Interviewer: The starting design is an antibody Fv against a CMP/dCMP-type deaminase domain-containing protein.

The target sequence: MKTVMEEINVIKAKDGTVAVASAFAGHKEAIKDRDHKFLRKAIEEAYKGVECEDGGPFGAIIVCNDEIVAASHNMVLRNTDPTAHAEVTVIREACRKLKQIELSECEIYASCEPCPMCFGAIHLSRVKVRSKIWAL

The starting Fv: VH: EVQLVESGAEVVKPGASVKMSCKASGYTFTKYPMHWIKQTPGQGLEWIGAIFGGKSYKSYTQKFKVKATLTSDKSSSTAYMQLSSLTSEDSAVYFCARFDLLELYAFDYWGQGTSVTVSS VL: DIVMTQSPASLTVSLGQRATISCRASKSLLGSDISFIHWYQQRPGQPPKLLIYLADELESGVPARFNGSGSGTDFTLNIHPVEEEDAATYYCQHVTILPATFGSGTKLEIK

The two are predicted to dock like this:
Amino acid sequence: MKTVMEEINVIKAKDGTVAVASAFAGHKEAIKDRDHKFLRKAIEEAYKGVECEDGGPFGAIIVCNDEIVAASHNMVLRNTDPTAHAEVTVIREACRKLKQIELSECEIYASCEPCPMCFGAIHLSRVKVRSKIWAL
Amino acid sequence: EVQLVESGAEVVKPGASVKMSCKASGYTFTKYPMHWIKQTPGQGLEWIGAIFGGKSYKSYTQKFKVKATLTSDKSSSTAYMQLSSLTSEDSAVYFCARFDLLELYAFDYWGQGTSVTVSS
Amino acid sequence: DIVMTQSPASLTVSLGQRATISCRASKSLLGSDISFIHWYQQRPGQPPKLLIYLADELESGVPARFNGSGSGTDFTLNIHPVEEEDAATYYCQHVTILPATFGSGTKLEIK
């Protein structure tokens, strides 16, 4: 699996022949379905944040080994903390749950493009940005 | 079944304000943000802003931050947009549109449009 | 802001032929394998109608003669075979970041 920062792209390897063309099409759809599933979860978290009035409609999840280990939303209003973005919050939660300071085996999905602060947190934690385009 | 019904056409003088409405039916109003889009003949479609029904969060394009004010009333499932200090450049059709954040990530339902004509 | 450059501005196509409309984004719209771009059809006197979402997915009730393709920055809407009811203006749109901007539109006329 390939991950690309900023001009972020995800490319999956493929196998062989005419059967490969058919398998490649199904493989690409399976990757798209997985990314849609996890992106939807990040967006659902964004909705929770707005419904609870914790902050704006921004959510993020961290996925490790195809399982969601943390899900958080913008907590700026609840915490009176301008740095309590969804990405920073979810990285802290994932690190606490996994008892690790590096998340290099994990992926982050966010409902909005990370700001420079959040990209800094992503870089320090080594979590891979899986979704590079954020829904509104 | 989902329906967005906008208020009727407005003919107004420069410098006045207008407040238009968008009544939603067929879905849970507070679960989908309502967006507003301006259409002019030469400039096409311009996104104005969005409001989550009954919530305090609002978002605007910089161009419209002073011009437009978005509000909503969840008890009537109605979103509102007020345009202030009208000029001839505000003459346009204004659409409300529902944004599906869960599956489509697109404007899946639109109102019929409110025509605003600013004339001296 | 992401600029959506749409071409051509207008296009006249004979009934039954292919119409091709292009849209280019000033920044990649790709989120992993998902491109956050949509196509809308607007017939005269009507609101826009969603045709294609996420670059290549047909909205419910949209005929298979409409086809979206592309990835990253370059996207295409194809209509084949063109029918009389397809006379309309077509807009691409991104929803990657706010503001969600539209292309300038392509007016399709049938002759």

How does it sit?

Designer: It has no reliable placement on the target. Every structure and binding effect here is computed, not measured. Numbering is sequential along each chain; H: and L: mark the binder's heavy and light chains, and target residues have no prefix. Each round is compared with the best design so far, the reference.

Interviewer: Give me a call on L:L29Y with L:T96F: keep, cut, or indifferent?

Designer: Indifferent; predicted binding is flat. These put aromatic rings into the binding loops CDR-L1 and CDR-L3, but the placement stays uncertain, leaving no contacts to interpret. The start remains the reference.

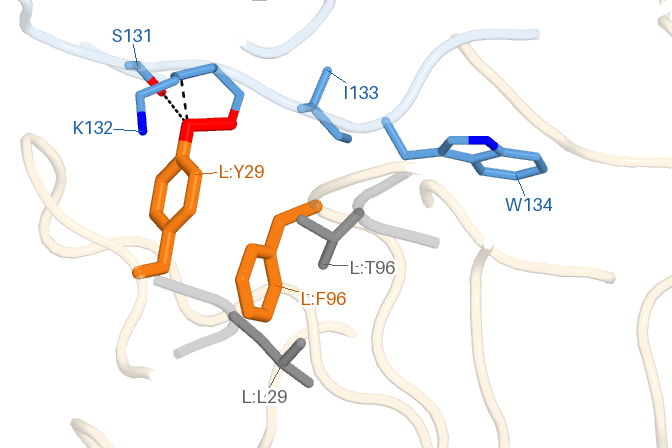
L:L29Y and L:T96F near target Ser131 to Trp134, with old side chains gray, new ones orange and target residues blue. The close-ups each come from a single predicted structure, whose polar contacts are dashed; a bond that most other predictions lack is treated as absent in the text.

Interviewer: Does H:L101M improve binding, or is it a liability?

Designer: It improves predicted binding and becomes the reference. The Fv now settles into place, with H:Met101 in CDR-H3 against Ile43 and Tyr47 on a target helix. Flexible, unbranched methionine may fit that hydrophobic surface better than leucine.

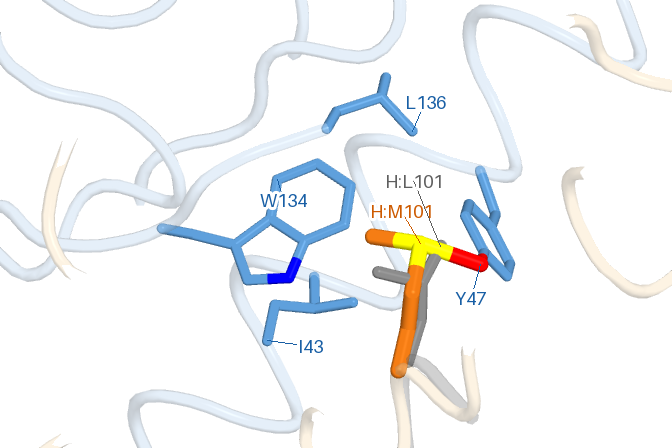
H:L101M with target Ile43, Tyr47, Trp134 and Leu136.

Interviewer: True or false: the H:F99H variant binds less tightly than the reference.

Designer: True, it is predicted to bind less tightly. H:Phe99 in CDR-H3 rests against Trp134, and with histidine the Fv's placement becomes uncertain. A more polar side chain probably suits this spot poorly, so phenylalanine stays.

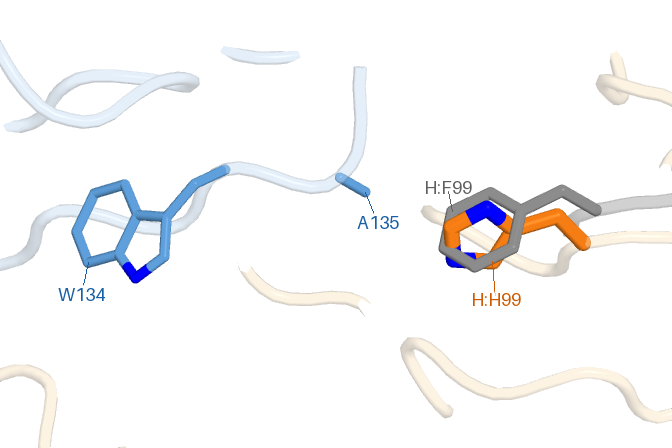
H:F99H with target Trp134 and Ala135.

Interviewer: What's your call on H:K55S with H:F99D?

Designer: Cut; computed binding worsens. In the reference, H:Lys55 in CDR-H2 lies against Val50 and Glu51, and H:Phe99 against Trp134. The variant has no dependable placement. After the histidine result I suspect the charged aspartate, though this round doesn't separate the substitutions.

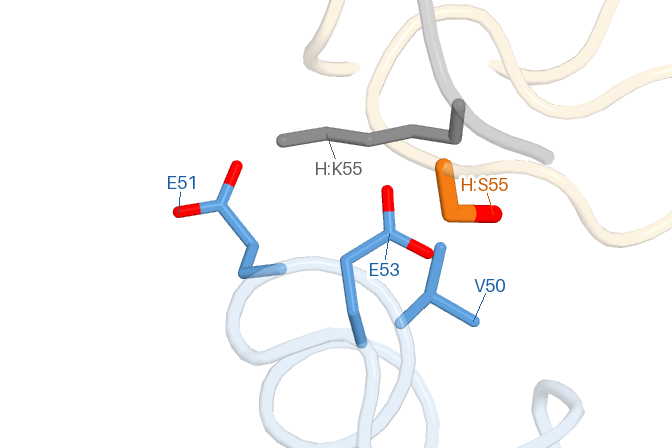
H:K55S with target Val50, Glu51 and Glu53, the variant overlaid on the earlier design's pose.

Interviewer: Is L:F36E with L:T96F an improvement or a liability?

Designer: A large predicted liability, so both are dropped. L:Phe36 in CDR-L1 nestles against Leu39 and Ile133, while the L:Thr96 backbone hydrogen-bonds to that of Trp134. The variant no longer settles anywhere convincingly. Since L:T96F was in a neutral pair earlier, putting a charge against hydrophobic residues seems the likelier cause.

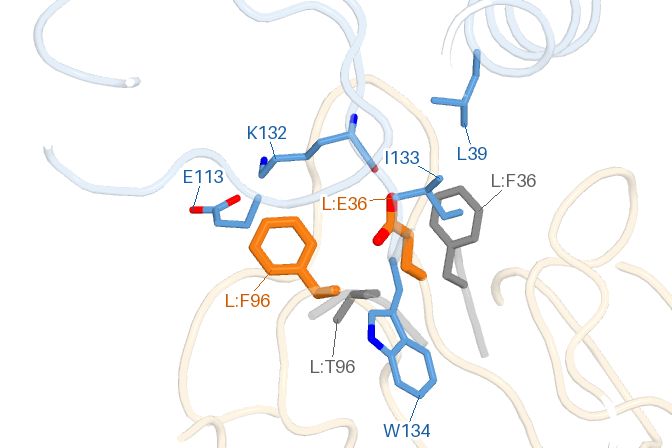
L:F36E and L:T96F with target Leu39, Ile133 and Trp134.

Interviewer: True or false: H:K55S with L:D33S weakens binding.

Designer: False; modelled binding is tighter, and both carry forward. L:Asp33 in CDR-L1 touches Ile31 and forms a salt bridge with Arg130, but sits near the similarly negative Asp35. Serine instead hydrogen-bonds to Asp35 through its side chain and backbone. H:Ser55 only grazes Val50, and H:Ser56 loses its hydrogen bond to Glu53. Replacing repulsion with hydrogen bonding plausibly explains the gain, though neither substitution is isolated.

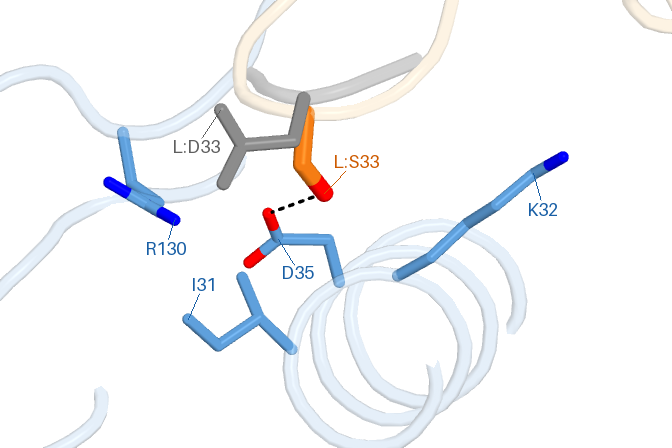
L:D33S with target Ile31, Lys32, Asp35 and Arg130.

Interviewer: Keep, cut, or indifferent on L:P99L?

Designer: Indifferent; expected binding is about level, and the reference stands. Neither residue at this CDR-L3 position keeps steady contact with the target. The Fv shifts, bringing L:Ile97 and L:Leu98 onto Pro57 and H:Ser55 onto Val50. Meanwhile, H:Tyr105 leaves Leu39 and Ile133, and L:Gly31 loses its backbone hydrogen bond to Ser131. These changes may cancel out.

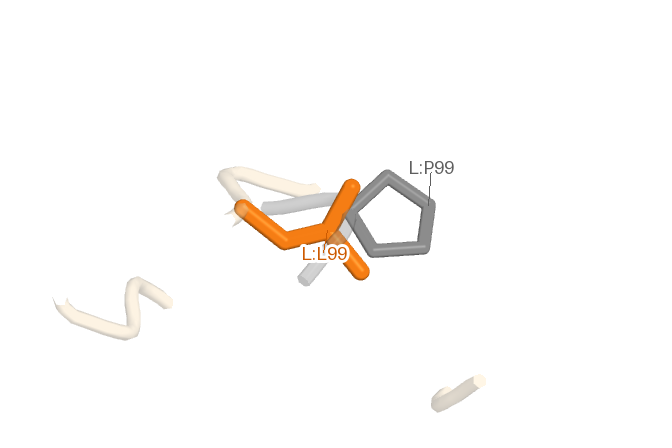
L:P99L, with the old binder overlaid on the new pose and no target residue close enough to show.

Interviewer: Does H:F52V with H:M101T help or hurt?

Designer: Neither; the pair is predicted to be neutral and isn't kept. H:Phe52 in CDR-H2 contacts Tyr47, Val50 and Leu136, and valine trades Val50 for Pro57. H:Thr101 loses Ile43 but holds Tyr47. Both smaller side chains still reach Tyr47, which may be why they're tolerated.

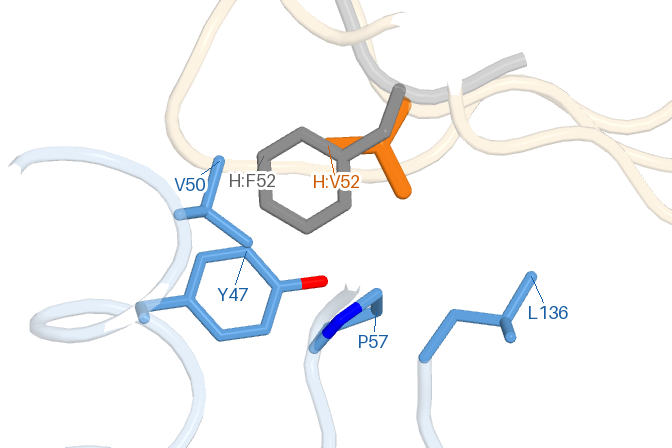
H:F52V with target Tyr47, Val50, Pro57 and Leu136.

Interviewer: True or false: H:Y105F with L:I34L binds less tightly.

Designer: False; it is predicted to bind more tightly and becomes the reference. Without the hydroxyl, H:Phe105 in CDR-H3 loses a hydrogen bond to His36 but still lies against His36, Leu39, Ile43 and Ile133. L:Leu34 in CDR-L1 meets Lys32 and Asp35, where isoleucine met Asp35 and His36. L:Ser33 gains packing against Ile31 and a hydrogen bond to its backbone. However, backbone hydrogen bonds from H:Leu102 to Arg40 and L:Gly31 to Ser131 disappear, so the contacts don't clearly explain the gain.

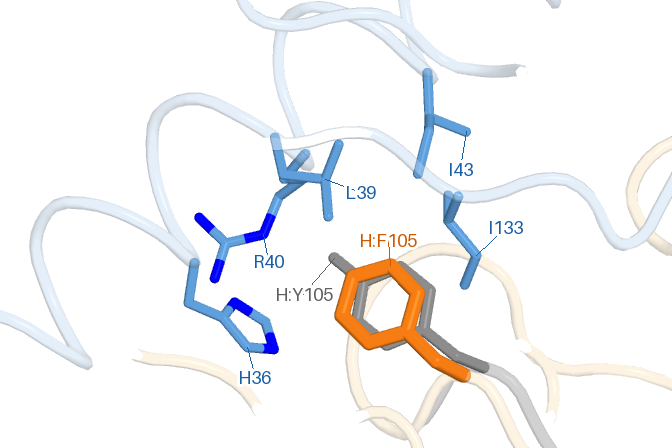
H:Y105F with target His36, Leu39, Arg40, Ile43 and Ile133.

Interviewer: Give me a call on H:E103L.

Designer: Cut; predicted binding worsens. H:Glu103 in CDR-H3 forms a salt bridge with Arg40. Leucine preserves the backbone hydrogen bond to His36 but cannot pair with that positive charge, which is probably the main cost. H:Leu102 also slips off Ile43.

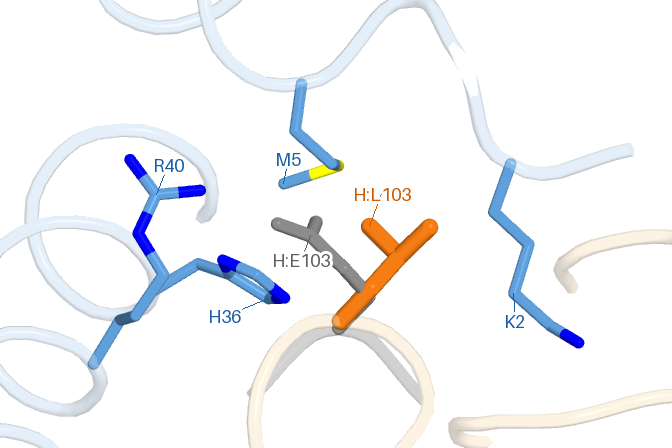
H:E103L with target His36 and Arg40.

Interviewer: Do H:F99L, H:F105R, L:L30S and L:P99L together improve binding, or are they a liability?

Designer: They improve computed binding, and all carry forward. The Fv shifts. H:Phe99 was by now only brushing Ala135, and leucine there has no lasting contact. Neither does H:Arg105, which gives up phenylalanine's packing. L:Ser30 in CDR-L1 grazes Lys132 and L:Leu99 reaches Leu136, where their predecessors had no steady partners. H:Pro33 moves from Leu136 to Tyr47, H:Tyr57 leaves Phe58 and Leu136 for Gly56, and H:Leu102 gains Glu44. The benefit may lie in this repositioning, and no single substitution earns the credit; L:P99L alone was neutral.

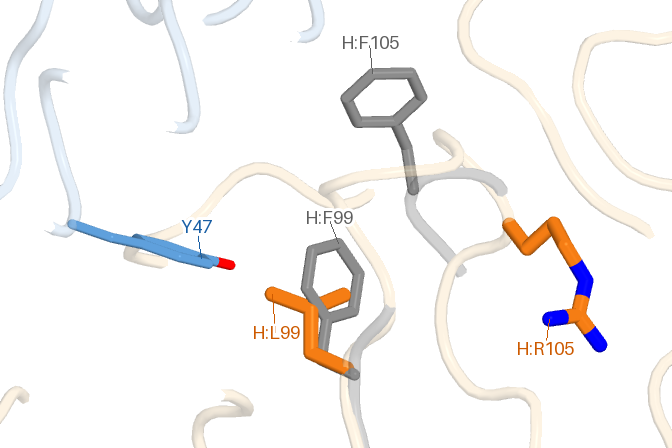
H:F105R and H:F99L with target Tyr47, the old binder overlaid on the new pose.

Interviewer: True or false: H:E103T with L:I97M loosens binding.

Designer: True, in the prediction, so neither stays. H:Thr103 retains the backbone hydrogen bond to His36 but forfeits the Arg40 salt bridge. L:Ile97 in CDR-L3 sits against Tyr47 and Pro57; methionine keeps Tyr47 but exchanges Pro57 for Ile43 and Cys112. The missing salt bridge could be explanation enough, so methionine's effect is unclear.

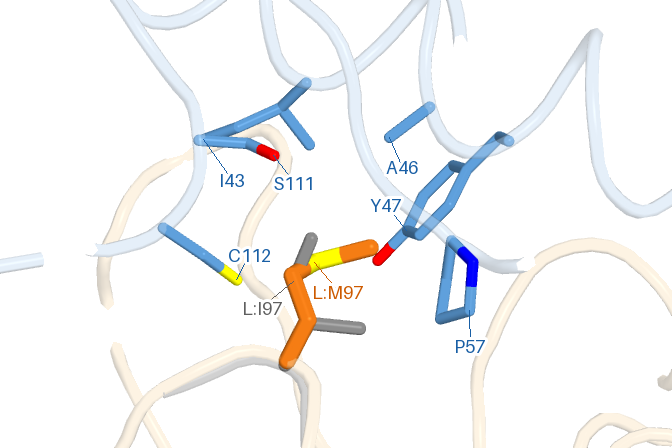
L:I97M with target Ile43, Tyr47, Pro57 and Cys112.

Interviewer: Keep, cut, or indifferent on H:K31Y with L:I97V?

Designer: Cut; modelled binding weakens. H:Tyr31 in CDR-H1 only skims Tyr47, as lysine did. The shorter L:Val97 holds Pro57 but loses Tyr47. Despite new contacts elsewhere, including a hydrogen bond from L:Ser32 to Arg130, L:Ser33 loses its backbone bond to Asp35. Reduced reach toward Tyr47 is a plausible cause, but it isn't isolated.

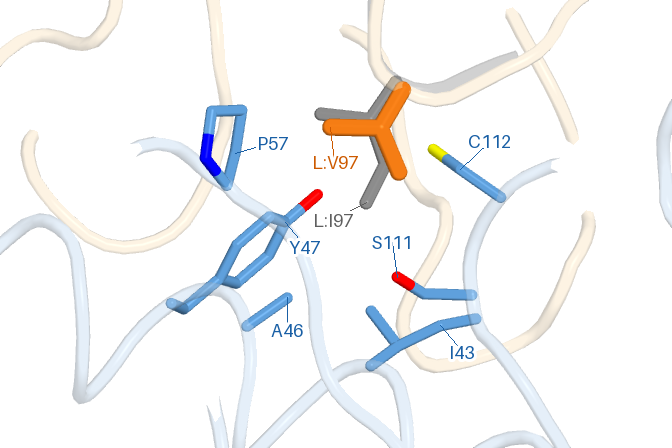
L:I97V with target Ile43, Tyr47 and Pro57.

Interviewer: Is combining L:G31I, L:S33D, L:F36R and L:A100P an improvement or a liability?

Designer: A large predicted liability, and none is kept. L:Ile31 presses against Ser131, Lys132 and Ile133, which glycine only brushed. But L:Asp33 abandons Lys32 and the Asp35 hydrogen bonds for Lys28. L:Arg36 merely grazes Trp134 and Ala135, where phenylalanine packed against Leu39 and Trp134. L:Pro100 in CDR-L3 loses alanine's faint touch on Leu136, which L:Leu99 also leaves. The charges at L:Asp33 and L:Arg36 are my suspects, given earlier rounds.

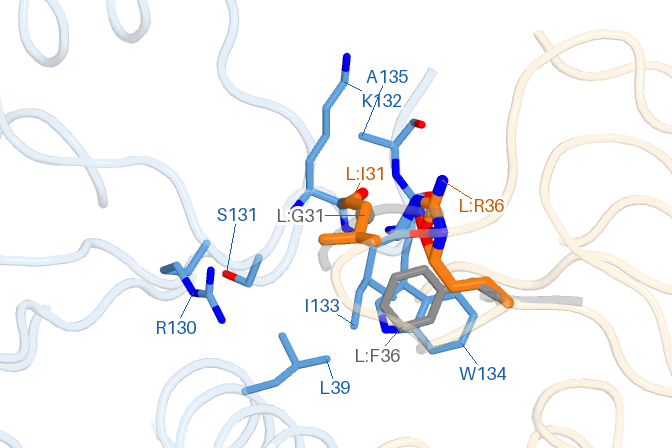
L:F36R and L:G31I with target Leu39 and Arg130 to Ala135.

Interviewer: Which design is best overall?

Designer: The one from round eleven, predicted to bind far better than the start, with moderate confidence in its interface. Relative to the start, it carries H:K55S, H:F99L, H:L101M, H:Y105R, L:L30S, L:D33S, L:I34L and L:P99L.

Its sequence: VH: EVQLVESGAEVVKPGASVKMSCKASGYTFTKYPMHWIKQTPGQGLEWIGAIFGGSSYKSYTQKFKVKATLTSDKSSSTAYMQLSSLTSEDSAVYFCARLDMLELRAFDYWGQGTSVTVSS VL: DIVMTQSPASLTVSLGQRATISCRASKSLSGSSLSFIHWYQQRPGQPPKLLIYLADELESGVPARFNGSGSGTDFTLNIHPVEEEDAATYYCQHVTILLATFGSGTKLEIK

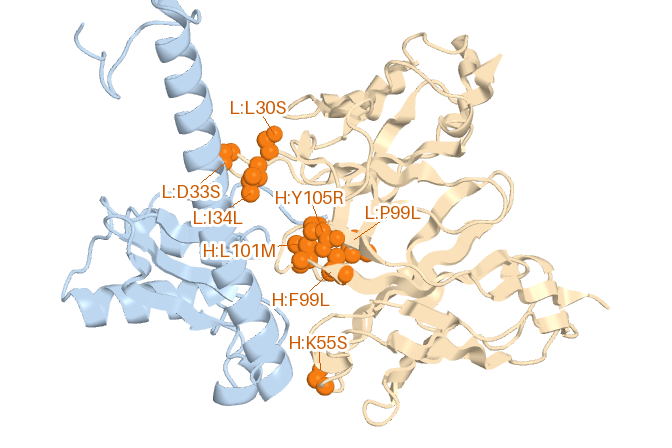
The final complex, with the target pale blue, the binder pale orange and side chains that differ from the start as orange spheres.

Interviewer: What does this target want from a binder?

Designer: The predictions favor hydrophobic cover over Ile43, Tyr47 and Pro57, supplied by H:Met101, H:Leu102, H:Phe52 and L:Ile97, although H:Val52 and H:Thr101 are tolerated together. They also favor nonpolar partners for the target's tail, with aromatic L:Phe36 against Trp134 and nearby Leu39, and L:Leu99 against Leu136. Along the helix's charged stretch, they prefer acidic H:Glu103 facing Arg40 and small, neutral L:Ser33 hydrogen-bonding to Asp35.

They argue against losing the Arg40 salt bridge or placing a polar residue at H:99. With less certainty, because those substitutions come in groups, they also disfavor either charge at L:36, an acid at L:33 and a shorter side chain at L:97.